# Side-chain changes in a minibinder against a plant replication protein A subunit

An arginine stood out in this binding site, holding a positive charge on a strand amid largely hydrophobic side chains. It belonged to the target, the replication protein A 14 kDa subunit B-like protein from Solanaceae.

Target sequence: MDTSNPAVFVNAELLRSYVGRKVRAVIQVMRSDGGTVIGRSTDEQQIAVKGNPPGPLTTFVEVIGIADSNQSIRAEIWSNFGDTLDTHSYNHVCLLANGDYKHLFI

Starting minibinder, 69 residues: MSREEARRLMSLAESLARRDRDLGAIALRVARRVIREYGDDEEAYEAAVKVFELLSALIDTRARARRRR

Computed backbone of the complex, before any changes:
Amino acid sequence: MDTSNPAVFVNAELLRSYVGRKVRAVIQVMRSDGGTVIGRSTDEQQIAVKGNPPGPLTTFVEVIGIADSNQSIRAEIWSNFGDTLDTHSYNHVCLLANGDYKHLFI
Amino acid sequence: MSREEARRLMSLAESLARRDRDLGAIALRVARRVIREYGDDEEAYEAAVKVFELLSALIDTRARARRRR
Repeated sequence: MDTSNPAVFVNAELLRSYVGRKVRAVIQVMRSDGGTVIGRSTDEQQIAVKGNPPGPLTTFVEVIGIADSNQSIRAEIWSNFGDTLDTHSYNHVCLLANGDYKHLFI
Repeated sequence: MSREEARRLMSLAESLARRDRDLGAIALRVARRVIREYGDDEEAYEAAVKVFELLSALIDTRARARRRR
């Protein structure tokens, strides 16, 4: 993974703008199906996350990977956040990072 | 911005970098840009501090999940 190109914070809506780019998103895991995890983003839309987690996932997980479609991420890194998360705070980070000051974050 | 504000931005970004390499890279880039290019923009400073503080709280939540199983 190229650490000199930091991941863009996205929710599901924002993901559409970053196909082909390195992104970072949180999902609430809804189901896992043989190499694909379906989750609800912090804006309540669904994302498909492809890849093999290194172990069991908690309810909330952050993924870093490449946006490979408008609705999917090919994950490189998975980080468990546990069974509770302030999803409003994460969504707020996504909005700030893509708002008036996005050139600071992207 | 004041030297104290610049130190706070860098301190927050460096703290994030010690705990998360990818978040740290983002935070350091943002902090340097605010200091260098947005030094007179108090709203840019406040937005950056807010993001860094939210990320720090999220990292703390993640650390508890990792320790717990």

That arginine, R24, and the target's F9 met L23 on the binder's second helix. The same helix ran on toward the target's tail, H103 to I106, while the third helix lay across target residues from Y101 to F81. Every structure and outcome here was computed, and none was measured. Each variant was built on, and compared with, the best design so far, called the incumbent.

## A25K

The A25K change was predicted to be harmless but no gain, and was not kept. On helix 2, A25 had made no consistent contact, whereas the longer lysine reached the target's T3. That extra touch apparently counted for little.

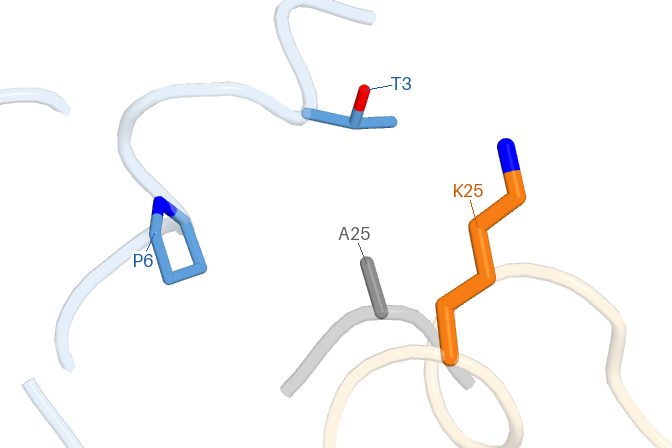
A25K near target T3 and P6, with the old side chain gray, the new one orange and target residues blue. Each close-up shows one of several predicted models, with close polar atoms joined by dashes; the text goes by what most predictions agree on, which may be fewer bonds.

## R21P

R21P came out level in the prediction, so the incumbent stayed. Neither arginine nor proline engaged the target steadily from this spot in helix 2. Proline often disrupts helices, but it may have been tolerated so near the start of one.

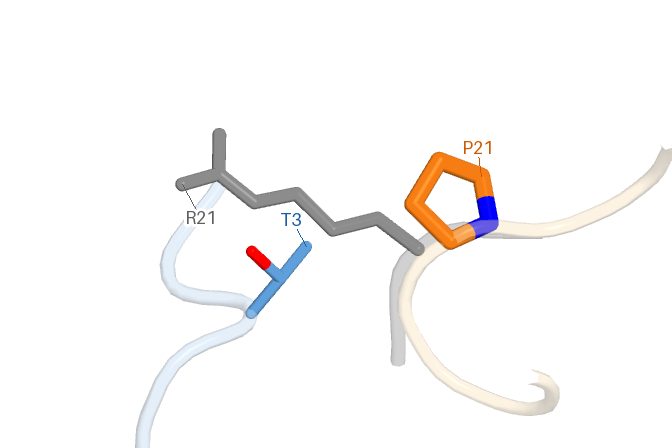
R21P with target T3.

## D22Q/Y38E

Together, D22Q/Y38E made no real difference to the prediction and were dropped. On helix 2, D22 had only grazed target M1, R24 and I64, while glutamine hydrogen-bonded to R24. In the binder's loop, E38 preserved the tyrosine's hydrogen bond to target H103 and its contact with L104, but no longer packed against H103. A gain may have offset a loss, or neither may have mattered.

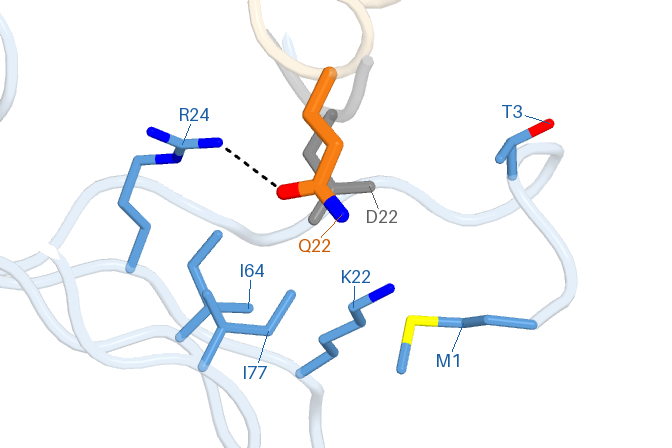
D22Q among target residues including M1, R24 and I64.

## D22K

D22K was predicted to be harmful and was discarded. The binder could no longer be placed on the target with confidence. Because the aspartate had sat near target R24, a lysine there plausibly brought two positive charges together. That reading also fits the tolerance of neutral glutamine in the previous variant.

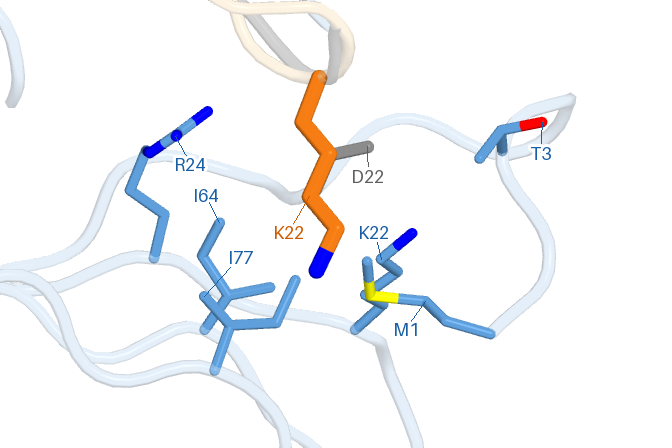
D22K laid onto the earlier design's pose, near target M1, R24 and I64.

## L23I/R33I/L58I

The variant L23I/R33I/L58I came out far behind in the prediction. In the incumbent, which stayed, L23 rested on target F9 and R24, and L58 of helix 3 on target L85 and Y90. R33 of helix 2 hydrogen-bonded to the target's H103 backbone and lay against L104. The variant had no reliable bound arrangement. An isoleucine side chain cannot donate that hydrogen bond, and it branches closer to the backbone than leucine, but the blame could not be divided among the three changes.

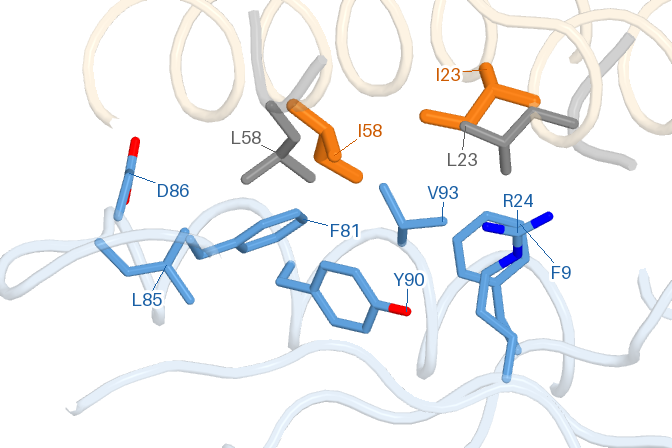
L58I and L23I with target F9, R24, F81, L85 and Y90.

## R33M/A44L

R33M/A44L also fell behind in the prediction and was set aside, its placement on the target uncertain. Methionine offered much of arginine's length without its hydrogen bond to target H103. On helix 3, leucine may have crowded the spot where the small A44 had met target Y101. Either could have been responsible.

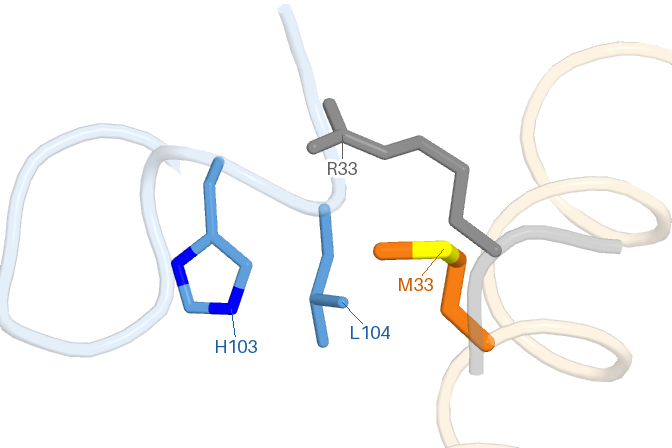
R33M beside target H103 and L104.

## L23Y

L23Y was predicted to be helpful, and the variant became the incumbent. Tyrosine retained leucine's contacts with target F9 and R24, and it also pressed against and hydrogen-bonded to target E62. A hydrophobic ring tipped with a hydroxyl probably suited this border between greasy and charged surface. Elsewhere, binder Y38 gained contact with target Y101.

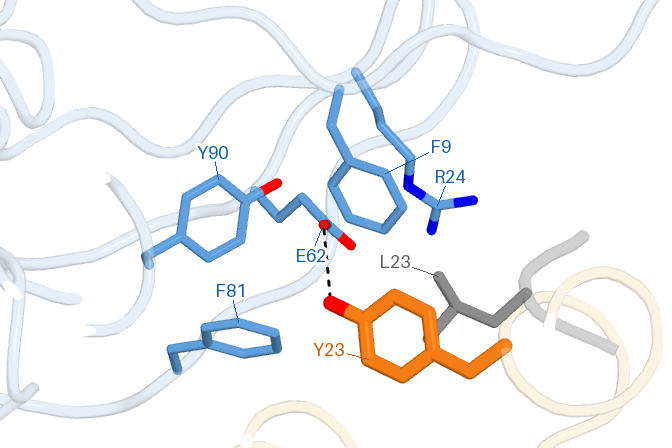
L23Y with target F9, R24, E62, F81 and Y90.

## R21F

With R21F the design came out ahead in the prediction, and the change was carried forward. Neither side chain had a steady partner on the target, so direct contacts did not explain the gain. Binder Y23 did newly meet target F81, and binder T61 met target L85, which suggested a small shift in how the helices sat.

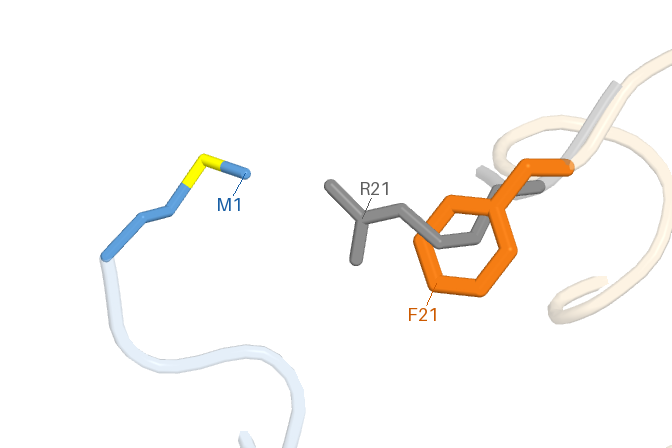
R21F with target M1.

## R69Q

The prediction rated R69Q as harmless but no better, and it was not adopted. The binder's last residue went from no lasting contact to brushing target N80, probably too peripheral an interaction to matter.

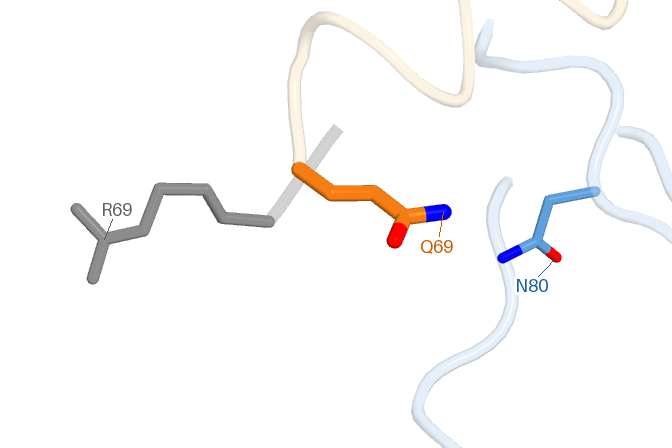
R69Q near target N80.

## R29W/R33L/E37T

R29W/R33L/E37T was predicted to be very harmful and was rejected. All three positions on helix 2 had faced the target's tail: R29 bonded to the backbone of I106, R33 bonded to that of H103, and E37 skimmed H103. No trustworthy docking remained afterward. Losing both arginines' hydrogen bonds was a plausible cause. Every variant with a hydrophobic residue at binder position 33 had now fallen behind, although each carried other changes too.

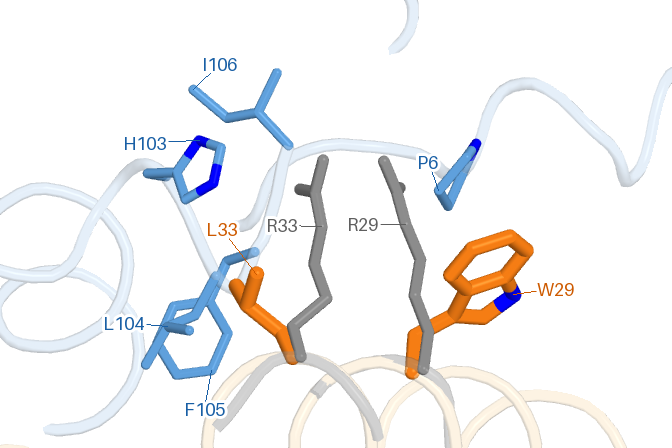
R33L and R29W laid onto the earlier design's pose, with target P6 and H103 to I106.

## L55V

L55V came out behind in the prediction, so leucine stayed. From helix 3 it had reached target F9, whereas valine, one carbon shorter, held no steady contact. Binder Y23 also stopped packing against target E62. This position seemed to need reach as well as hydrophobic character.

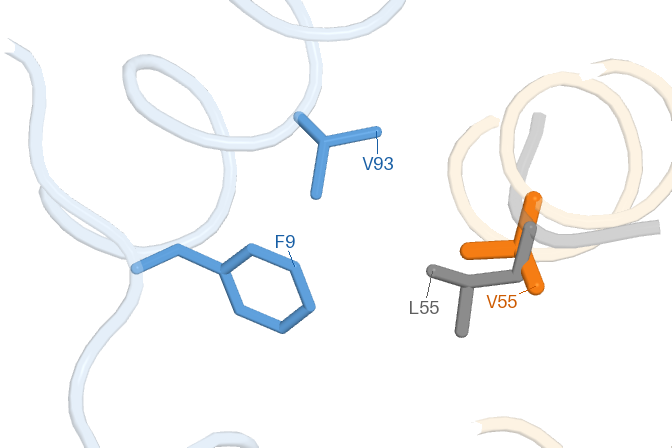
L55V with target F9 and V93.

## R33K

R33K was predicted to be harmless, though it did not displace the incumbent. Lysine reproduced both the hydrogen bond to the target's H103 backbone and the contact with L104. A long side chain ending in a positively charged donor appeared to be enough.

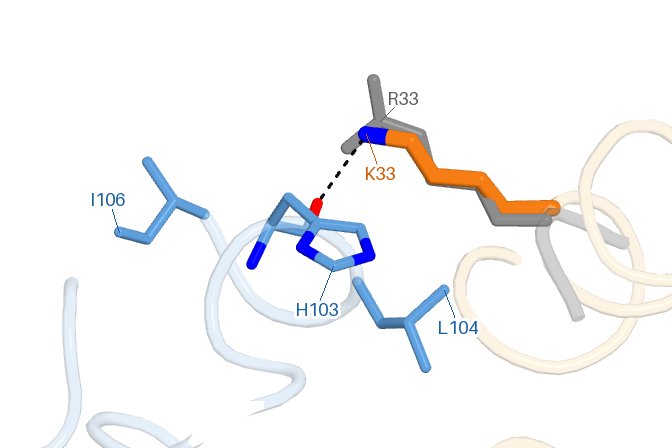
R33K beside target H103, L104 and I106.

## T61A

The prediction put T61A behind, and threonine was retained. On helix 3, T61 had nestled against target F81 and L85, which alanine could scarcely reach. Binder Y23 lost its packing on target E62, while binder R29 picked up target P6. The smaller side chain probably left the hydrophobic patch underfilled.

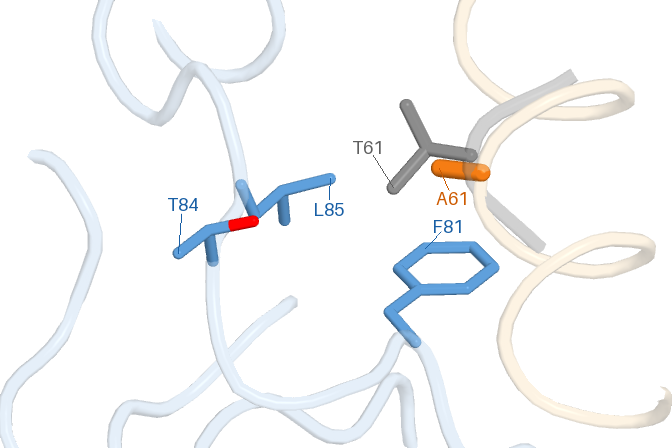
T61A with target F81, T84 and L85.

## Y38Q/T61A/R68A

Y38Q/T61A/R68A was likewise predicted to be harmful and was not kept. In the binder's loop, glutamine traded packing against target H103 for a hydrogen bond and still touched L104. On helix 3, A68 gave up a faint contact with target D83, and A61 again fell short of target F81 and L85. Packing also lapsed between binder Y23 and target E62, and between binder V30 and target L104. Since T61A had fallen behind alone, it may have sufficed to explain this result.

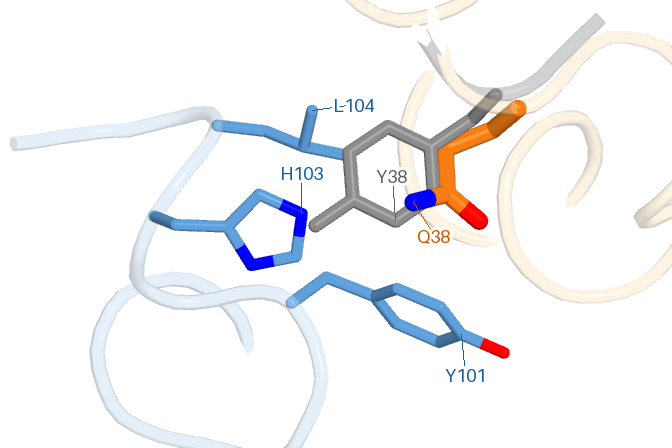
Y38Q with target Y101, H103 and L104.

## V30I/L58I

The pair V30I/L58I came out ahead in the prediction and became the incumbent. On helix 2, I30 brought an extra carbon to the same target residues, L104 and F105. On helix 3, position 58 kept target Y90 and exchanged F81 for S89.

The effects spread. Binder R33 gained packing on target I106, binder T61 touched target D86 and bonded to its backbone, and binder R62 no longer sat close to the like-charged target R24. Binder A44 and K50 lost their packing on target Y101 and L96, respectively. Neither change could be credited alone, but L58I, earlier part of a variant that fell far behind, was evidently acceptable in this setting.

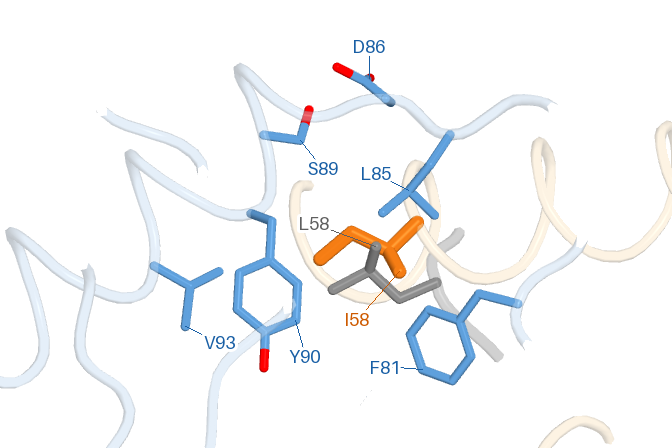
L58I among target F81, L85, D86, S89, Y90 and V93.

## A47V/K50E/A57P

A47V/K50E/A57P was predicted to be helpful, and all three changes to helix 3 were kept. V47 offered target Y101 more hydrophobic surface than alanine had. Where K50 had only skimmed target H92 and L96, glutamate hydrogen-bonded to the histidine and lay against the leucine. P57 gave up alanine's faint contacts with target D86 and S89.

Binder Y38 and D41 also engaged target Y101, and binder D22 met target M1. In exchange, the binder lost Y23's packing on target E62, R33's on target I106, and T61's bond to target D86. A better fit around target H92 and Y101 may have outweighed these losses, though no change was tested separately.

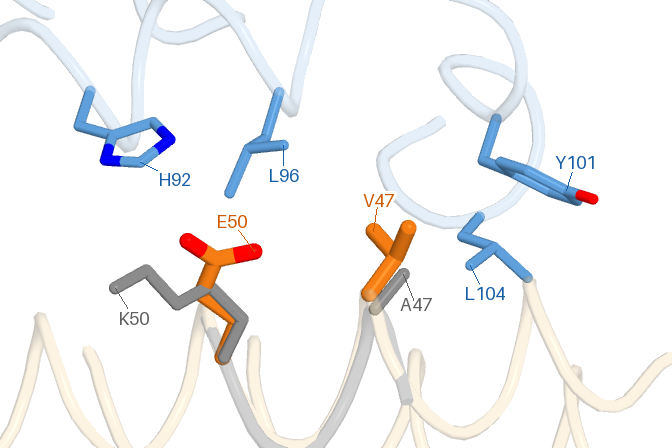
A47V and K50E with target H92, L96, Y101 and L104.

## R33K in a new background

Tried on this incumbent, R33K again came out level in the prediction, and arginine stayed. Arginine now bonded to the backbones of both target H103 and I106. Lysine kept only the H103 bond and the packing on L104, so the second bond seemed dispensable.

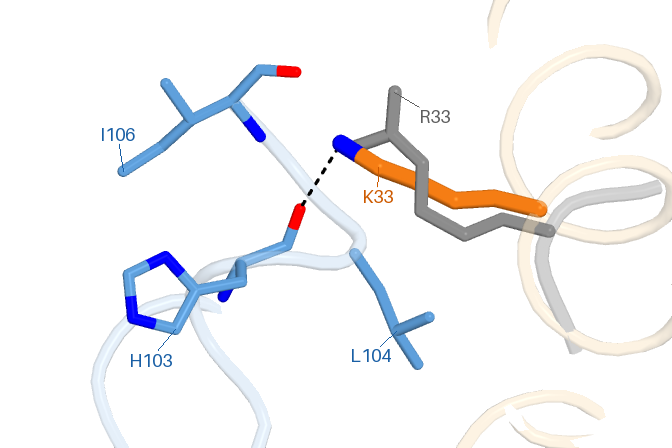
R33K with target H103, L104 and I106.

## What this target wanted from a binder

The best design carried R21F/L23Y/V30I/A47V/K50E/A57P/L58I. It came out far ahead of the start in the prediction, with a confidently modelled interface.

Final sequence: MSREEARRLMSLAESLARRDFDYGAIALRIARRVIREYGDDEEAYEVAVEVFELLSPIIDTRARARRRR

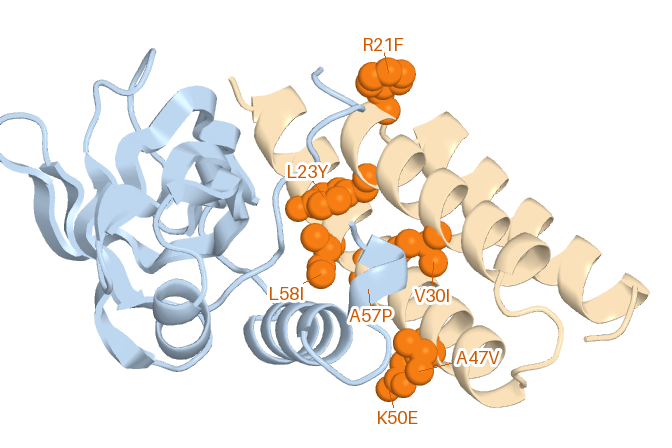
The whole final complex, with the target pale blue, the binder pale orange and the side chains that differ from the start as orange spheres.

The predictions favored a hydrophobic core, with binder I26, I30, V34, V51, L54, L55 and I58 covering target F9, Y90, V93, L96, L104 and F105. Size mattered: binder position 55 did better with leucine than valine, and position 61, against target F81 and L85, with threonine than alanine. Phenylalanine was favored at binder position 21, though it settled against target M1 only later.

Around that core, the predictions favored side chains that could both pack and hydrogen-bond: tyrosine at binder position 23 toward target F9 and E62, and arginine or lysine at 33 toward the backbone of the target's tail. Glutamate at 50 by target H92 and valine at 47 by target Y101 were supported only as part of a group.

They disfavored lysine at binder position 22, near target R24, and the shorter side chains tried at 55 and 61. Less certainly, because those changes never came alone, they also disfavored hydrophobic replacements at 33.